Antibody mutations at a mixed surface of Grainyhead-like protein 3

The target was Grainyhead-like protein 3 from percomorph fish, possibly a single domain of it.

Target sequence: MKRLYPDREQVSSAPSKHARREDPQRVLLYVRTHTEEVFDALMLSAPTLSGLRDAVSEKYGLQKDTIGKIYKKCKRGIFIHMDDNIIQHYTNQAAFLIEMSEVSNGQFQVTLIEV

Starting antibody Fv: VH: QVQLVQSGAEVKKPGSSVKVSCKASGGRYSIKDISWVRQAPGQGLEWMGWINSLLDQTNYAQKFQGRVIITADESSNTAYMELNSLKSEDTAVYYCAKNMEERIGNVLVPLPMSLGIWGQGTMVTVSS VL: DIVLTQTPLSLPVSLGDQASISCRSSQSLLNSNGNNYLHWYLQKPGQSPKLLIYKASNRFSGVPDRFSGSGSGTDFTLKISRVEAEDLGVYFCSQTIKEPTATFGAGTKLELK

Structure prediction before any mutation:
């Protein structure tokens, strides 16, 4: 039976002291598909799941509302639901394989595979 | 451009196992997603299962659950299908096949189980 | 379980004829995204199957435009406008509406009269 692993850990985000919005918190990721050799930058305008969805939509020309669940596959093989909490603590320029597939409900499932 | 080349024909006794290989070649290719389909002589096509090795995911048809093991080795661009506890009704040609890809926006996305590239087939005979 | 019923099982033709092959599904193959997850394959004698039509009406790469697919929901048709010798063989429909699984129809043999 195939099943995505449950989230291993949900760590509460540390609240920023008097959050400041004048410095946009842009998250930079490097992504490629399995058929590409070179990674591209994926710049999120906000450190949120919506920001990630927007960036994927813009980069690949997918309609935003057709991008369903977004997962991360960690190097240990564990799948994690991408959400605002994880993305807000993302401080690196990590490189991922990005896997996109159409699922039964007409949406694309997206998985970011740590490399 | 991508080709799937399968291992040669096999003759097996009932109760034994067979392991068929499927190597991808030509162009840039990762053995990411492979389905296995069999065809008994004079019969139709029967989907057995699928692997996505990037996601470490497999799915097997209920009929073969517990008897089939599908694996992949990305370093050699080779997928494998092992069928255990063979019976005479397992005599068939076994095909590996890869999902077609559609251009959606500016990216190629696999269309699950729409099989655009097929291996040449491997005859497995279980007899007597 | 989704059952695909192909008719006819054998279709004798003369070269140049129009041919029409039916595939009927026990359940709808229409997804809420507007796509029908029904595909057509041709298998010539001694060869592997080859994909012809995906998602009911889209020709796969390299497939001549004399092949066309139509239908929605539970009833689907493959048409060949002018049969050529290279078109002879067994045609299978296949459905993929649920999860990464597939089932196939029993096949329709297109053969010379």

The site combined an exposed strand around Glu99, Met100 and Glu102 with a hydrophobic patch at Tyr60, Leu62 and Phe108, flanked by His34 and Lys73. Numbering is sequential along each chain; antibody residues are marked heavy-chain or light-chain, and all others are the target's. All structures and binding effects here came from computation, not measurement.

The first mutant had asparagine in place of heavy-chain Lys32, which touched His34 and paired with Glu99, and aspartate in place of heavy-chain Val107, which rested on Tyr60 and Met100. Computed binding went down sharply, and no reliable complex emerged. Losing a salt bridge and putting charge against hydrophobic residues were both plausible causes.

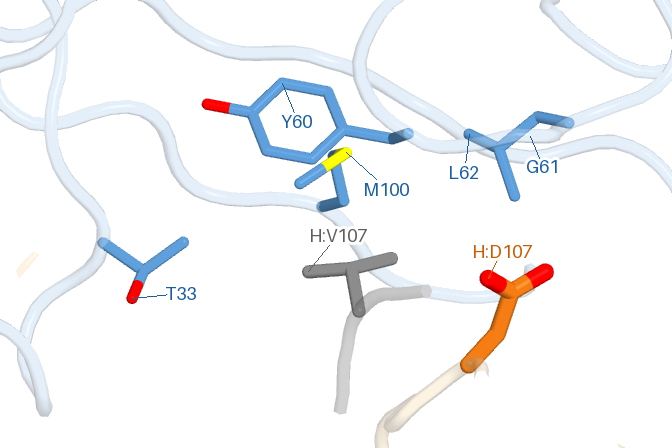
Aspartate at heavy-chain 107, overlaid on the starting complex near Tyr60 and Met100, with the old side chain gray, the new orange and target residues blue. Throughout, dashed lines are the polar contacts of just the one model drawn; the text goes by what most predictions agree on, which may be fewer bonds.

Next came lysine in place of heavy-chain Arg28, which paired with Glu37, and tryptophan in place of light-chain Ile97, which grazed Ser104. Predicted affinity was essentially unchanged. Lysine kept the salt bridge, while tryptophan found no lasting partner.

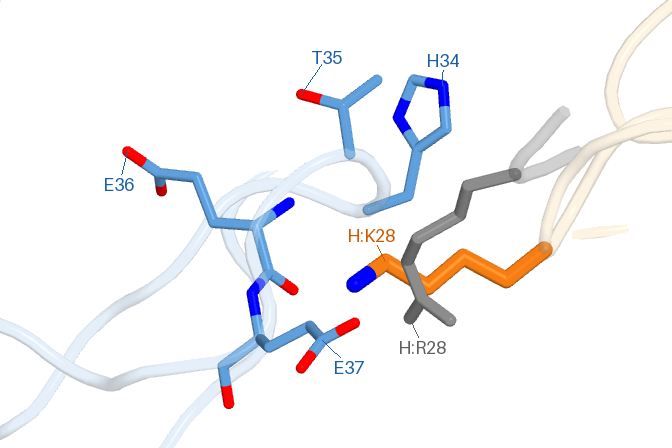
Lysine in place of heavy-chain Arg28, near Glu36 and Glu37.

Another mutant had glycine in place of heavy-chain Asp56, the salt-bridge partner of Lys73, and isoleucine in place of heavy-chain Val107, on Tyr60 and Met100. It scored level with the starting design. The bridge disappeared and isoleucine additionally reached Thr33; the changes may have offset each other, or both mattered little.

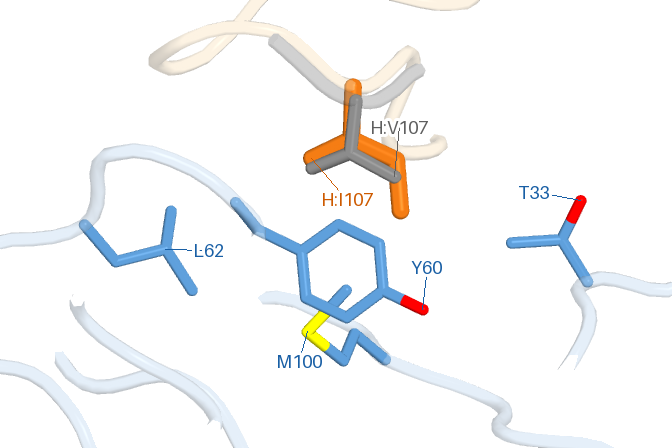
Isoleucine in place of heavy-chain Val107, among Thr33, Tyr60, Leu62 and Met100.

Threonine was then tried in place of heavy-chain Asp56, beside Lys73, with aspartate in place of heavy-chain Asn106, which hydrogen-bonded to the Lys59 and Tyr60 backbone. Valine stood in place of light-chain Asn35 and lysine in place of light-chain Tyr37; the former residue grazed Glu102 and the latter hydrogen-bonded to it. The predicted effect was strongly negative. Without a dependable structure, no single cause could be identified.

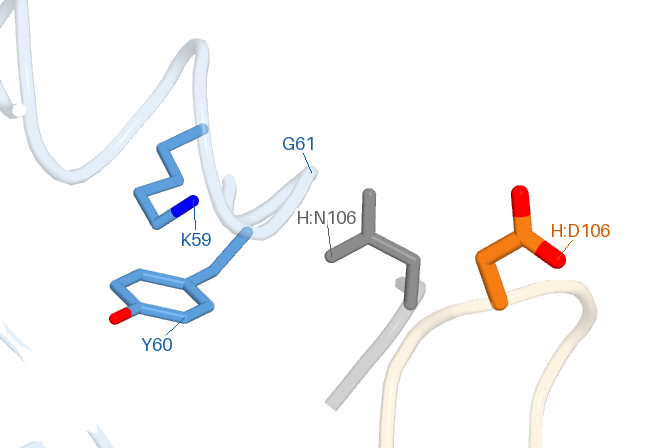
Aspartate at heavy-chain 106, overlaid on the starting complex near Lys59 and Tyr60.

The following mutant had arginine in place of both heavy-chain Trp50, which touched Lys2, and heavy-chain Ile104, which lay on Leu62 and Phe108. It also had aspartate in place of heavy-chain Pro110, which skimmed Met100 and Glu102, and lysine in place of light-chain Tyr37, bonded to Glu102. Predicted affinity decreased. Heavy-chain Arg104 paired with Glu102, and heavy-chain Asp110 made backbone hydrogen bonds with Met100 and Glu102. Lost contacts with Lys2 and Leu62, and lost light-chain hydrogen bonds to Glu102, perhaps outweighed these gains.

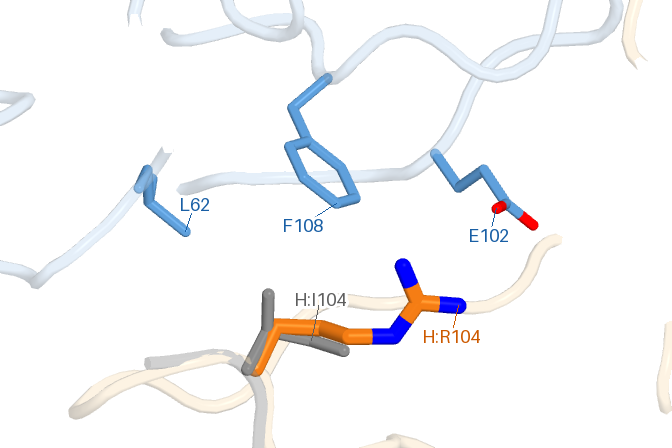
Arginine in place of heavy-chain Ile104, near Leu62, Glu102 and Phe108.

Histidine in place of heavy-chain Lys32, the partner of Glu99, was combined with isoleucine in place of heavy-chain Leu54, which met His34 and the Lys73 backbone. Alongside came glutamate in place of heavy-chain Thr58, which grazed Lys2, and arginine in place of heavy-chain Asn106, at Lys59 and Tyr60. Computed binding went down. Histidine hydrogen-bonded to His34, isoleucine reached Ile113 and arginine added the Glu58 backbone. The Glu99 bridge and contacts with Ser101 and Ser104 were lost, which together may explain the decline.

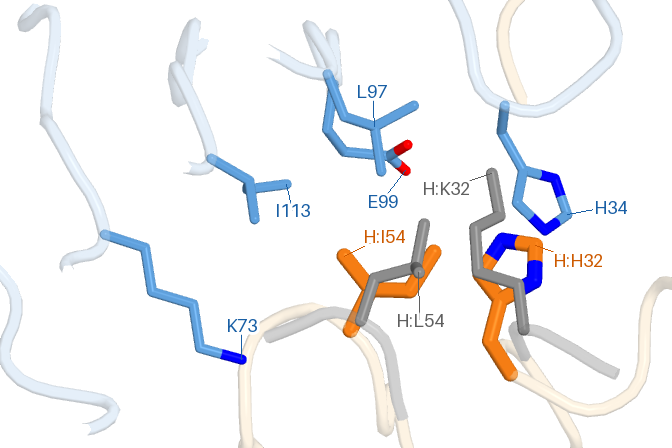
Isoleucine at heavy-chain 54 and histidine at heavy-chain 32, near His34, Lys73, Glu99 and Ile113.

One mutant had leucine in place of heavy-chain Glu101, which brushed His34, and threonine in place of light-chain Lys55, which had no persistent contact. It scored far below the starting design and yielded no trustworthy complex. Such sparse original contacts did not explain the loss.

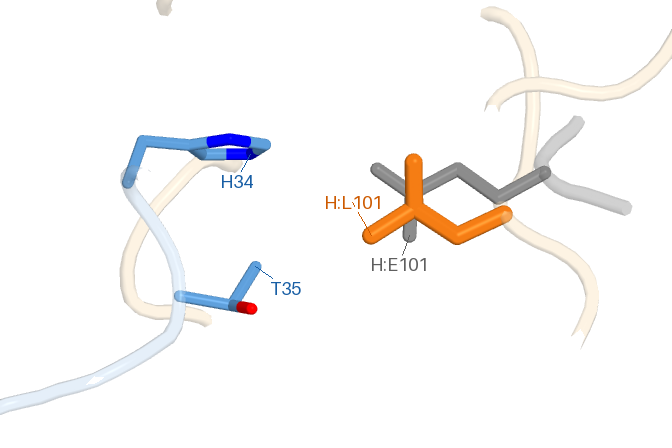
Leucine at heavy-chain 101, overlaid on the starting complex near His34 and Thr35.

Serine in place of light-chain Asn31, bonded to the Ser104 backbone, accompanied phenylalanine in place of light-chain Asn35, at the edge of Glu102. The predicted effect was neutral. Serine preserved the hydrogen bond and phenylalanine made no stable contact. Light-chain Lys55 gained a bridge to Glu102 as heavy-chain Arg28 lost its bridge to Glu37, possibly an even exchange.

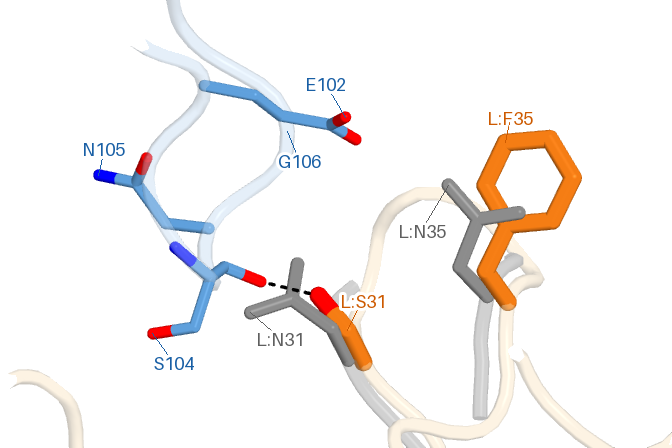
Serine at light-chain 31 and phenylalanine at light-chain 35, near Glu102 and Ser104.

Isoleucine in place of heavy-chain Val107, on Tyr60 and Met100, returned with threonine in place of heavy-chain Pro110, which skimmed the strand. Predicted affinity increased, and this mutant became the current lead, carrying both mutations forward. Isoleucine added Thr33 and Leu62, while threonine made backbone hydrogen bonds with Met100 and Glu102. Unlike proline, threonine has a backbone NH to donate, which probably helped the loop pair with the strand, although neither mutation was tested alone.

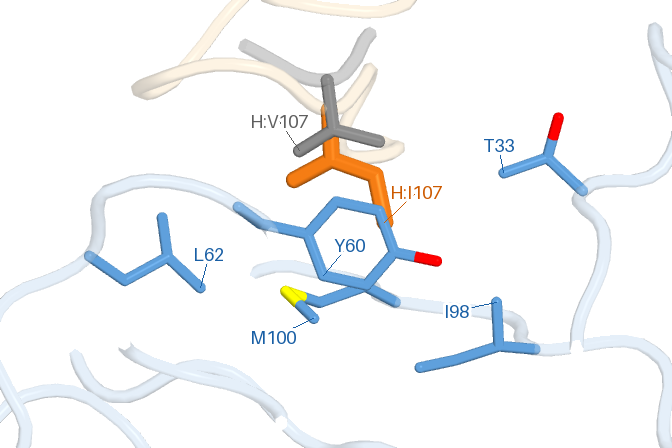
Isoleucine in place of heavy-chain Val107, among Thr33, Tyr60, Leu62 and Met100.

The next mutant had valine in place of heavy-chain Arg28, paired with Glu37, and lysine in place of heavy-chain Asn106, against Tyr60. It added leucine in place of heavy-chain Ile107, in the hydrophobic patch, and glutamate in place of light-chain Tyr37, bonded to Glu102. It was expected to be a weaker binder than the current lead. The antibody shifted: lysine held Tyr60, but the Glu37 bridge vanished, leucine missed Thr33 and Leu62, and glutamate lost Glu102. Poorer packing and repulsion between the glutamates may both have contributed.

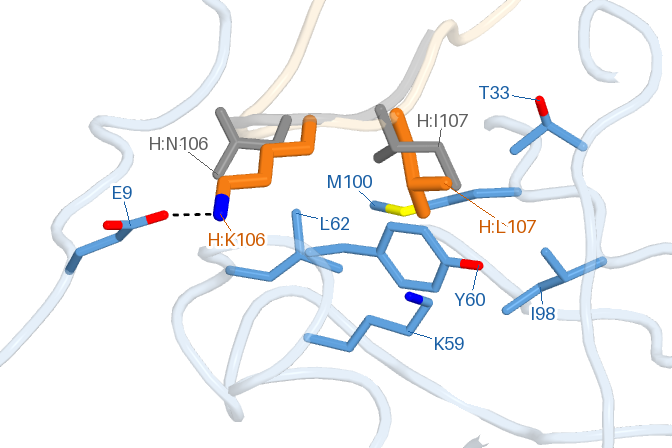
Leucine at heavy-chain 107 and lysine at heavy-chain 106, near Thr33, Tyr60, Leu62 and Met100.

Glutamine was tested in place of heavy-chain Tyr29, which touched Thr35, with tyrosine in place of heavy-chain Lys32, which met His34 and Glu99. Computed binding held steady. Glutamine lost contact, while the new tyrosine hydrogen-bonded to His34, suggesting that the Glu99 salt bridge was replaceable.

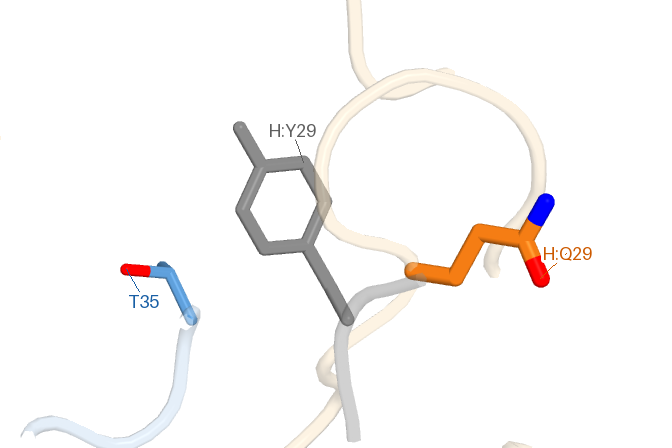
Glutamine in place of heavy-chain Tyr29, beside Thr35.

Glycine in place of heavy-chain Asp56, paired with Lys73, was then joined by arginine in place of heavy-chain Asn106, against Tyr60. This mutant scored about the same as the current lead. Arginine added hydrogen bonds to the Glu58 and Lys59 backbone, possibly compensating for the lost salt bridge.

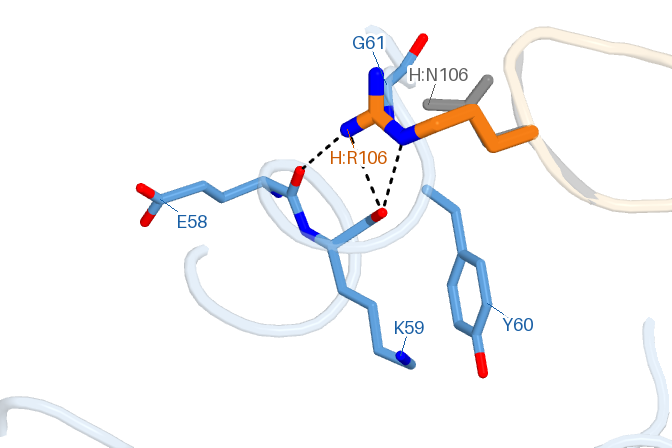
Arginine in place of heavy-chain Asn106, near Glu58, Lys59 and Tyr60.

A further mutant had glycine in place of heavy-chain Leu54, which contacted Lys73, Glu99 and Ile113, and isoleucine in place of heavy-chain Thr110, on the strand. Predicted affinity barely moved. Glycine gave up its packing, though heavy-chain Glu74 gained a bridge to Lys73. Isoleucine retained the backbone bonds, implying that they did not require threonine's hydroxyl.

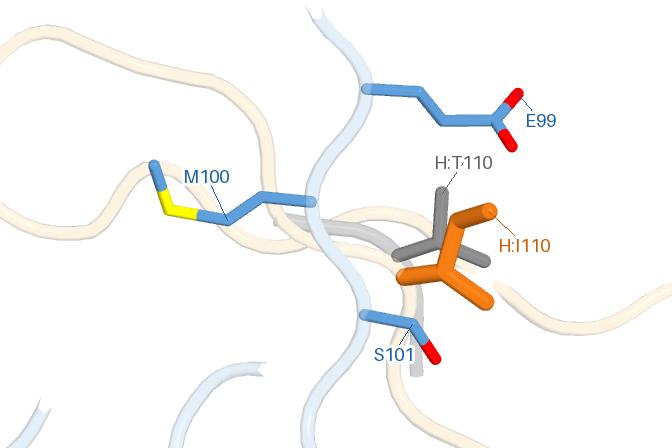
Isoleucine in place of heavy-chain Thr110, along Glu99, Met100 and Ser101.

Tyrosine in place of heavy-chain Arg28, paired with Glu37, came with arginine in place of heavy-chain Gly105, which grazed Tyr60 through Leu62, heavy-chain Leu111, which touched Glu102, and light-chain Asn31, which met Ser104 and Asn105. The mutant scored far below the current lead. Heavy-chain Arg111 paired with Glu102, but the Glu37 bridge and the contacts of light-chain 31 disappeared, and heavy-chain Ile107 left Leu62. Arginine at a flexible glycine position may also have strained the loop.

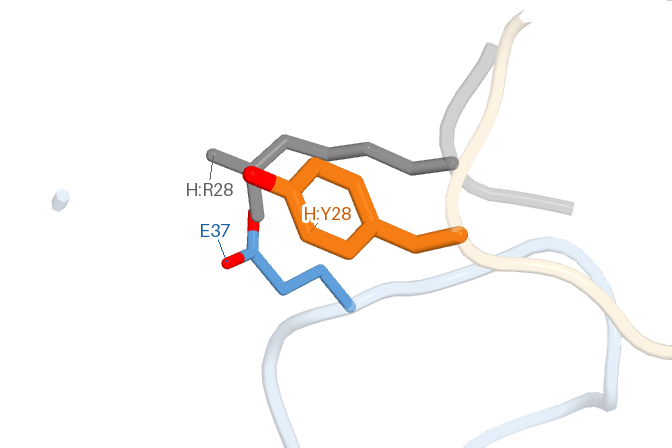
Tyrosine in place of heavy-chain Arg28, beside Glu37.

Isoleucine in place of heavy-chain Leu54, at Lys73, Glu99 and Ile113, was combined with arginine in place of heavy-chain Leu55, on Phe79, Thr111 and Ile113, heavy-chain Glu101, bonded to His34, and heavy-chain Asn106, against Tyr60. Computed binding went up, making this the current lead. Isoleucine kept leucine's contacts, and heavy-chain Arg101 had no regular partner. Heavy-chain Arg55 lay on Phe79 and hydrogen-bonded to Gln109, heavy-chain Arg106 bonded to the Glu58 and Lys59 backbone, and heavy-chain Ser53 gained a backbone bond to Lys73. These bonds and added positive charge near an acidic strand may have helped, but no mutation could be credited alone.

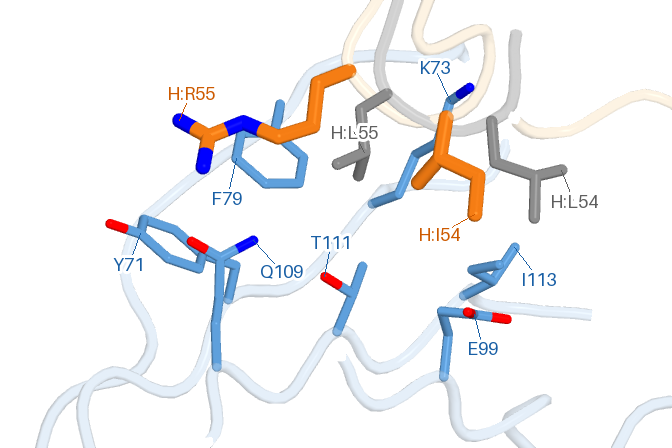
Isoleucine at heavy-chain 54 and arginine at heavy-chain 55, near Lys73, Phe79, Gln109 and Ile113.

That mutant was the best overall, predicted to bind far more strongly than the starting design through a confidently modelled interface. It carried heavy-chain Ile54, Arg55, Arg101, Arg106, Ile107 and Thr110.

Final antibody Fv: VH: QVQLVQSGAEVKKPGSSVKVSCKASGGRYSIKDISWVRQAPGQGLEWMGWINSIRDQTNYAQKFQGRVIITADESSNTAYMELNSLKSEDTAVYYCAKNMRERIGRILVTLPMSLGIWGQGTMVTVSS VL: DIVLTQTPLSLPVSLGDQASISCRSSQSLLNSNGNNYLHWYLQKPGQSPKLLIYKASNRFSGVPDRFSGSGSGTDFTLKISRVEAEDLGVYFCSQTIKEPTATFGAGTKLELK

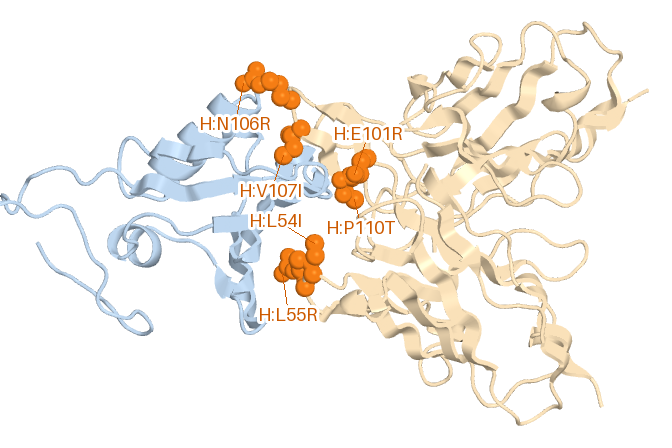
The final complex, with the target pale blue, the antibody pale orange and the mutated side chains as orange spheres.

The predictions favored an interface carried by the third heavy-chain loop: hydrophobic side chains at heavy-chain 104, 107 and 109 against Tyr60, Leu62, Met100 and Phe108, and a non-proline residue at heavy-chain 110 pairing with the strand. Around it, they favored long hydrogen-bond donors at heavy-chain 55 and 106, a partner for His34 at heavy-chain 32, a small polar residue at light-chain 31 for Ser104, and tyrosine at light-chain 37 for Glu102. Although tested only in combination, charge at heavy-chain 104 or 107 and replacement of light-chain Tyr37 always accompanied weaker predicted binding and appeared best avoided, as did trading established packing for an extra salt bridge.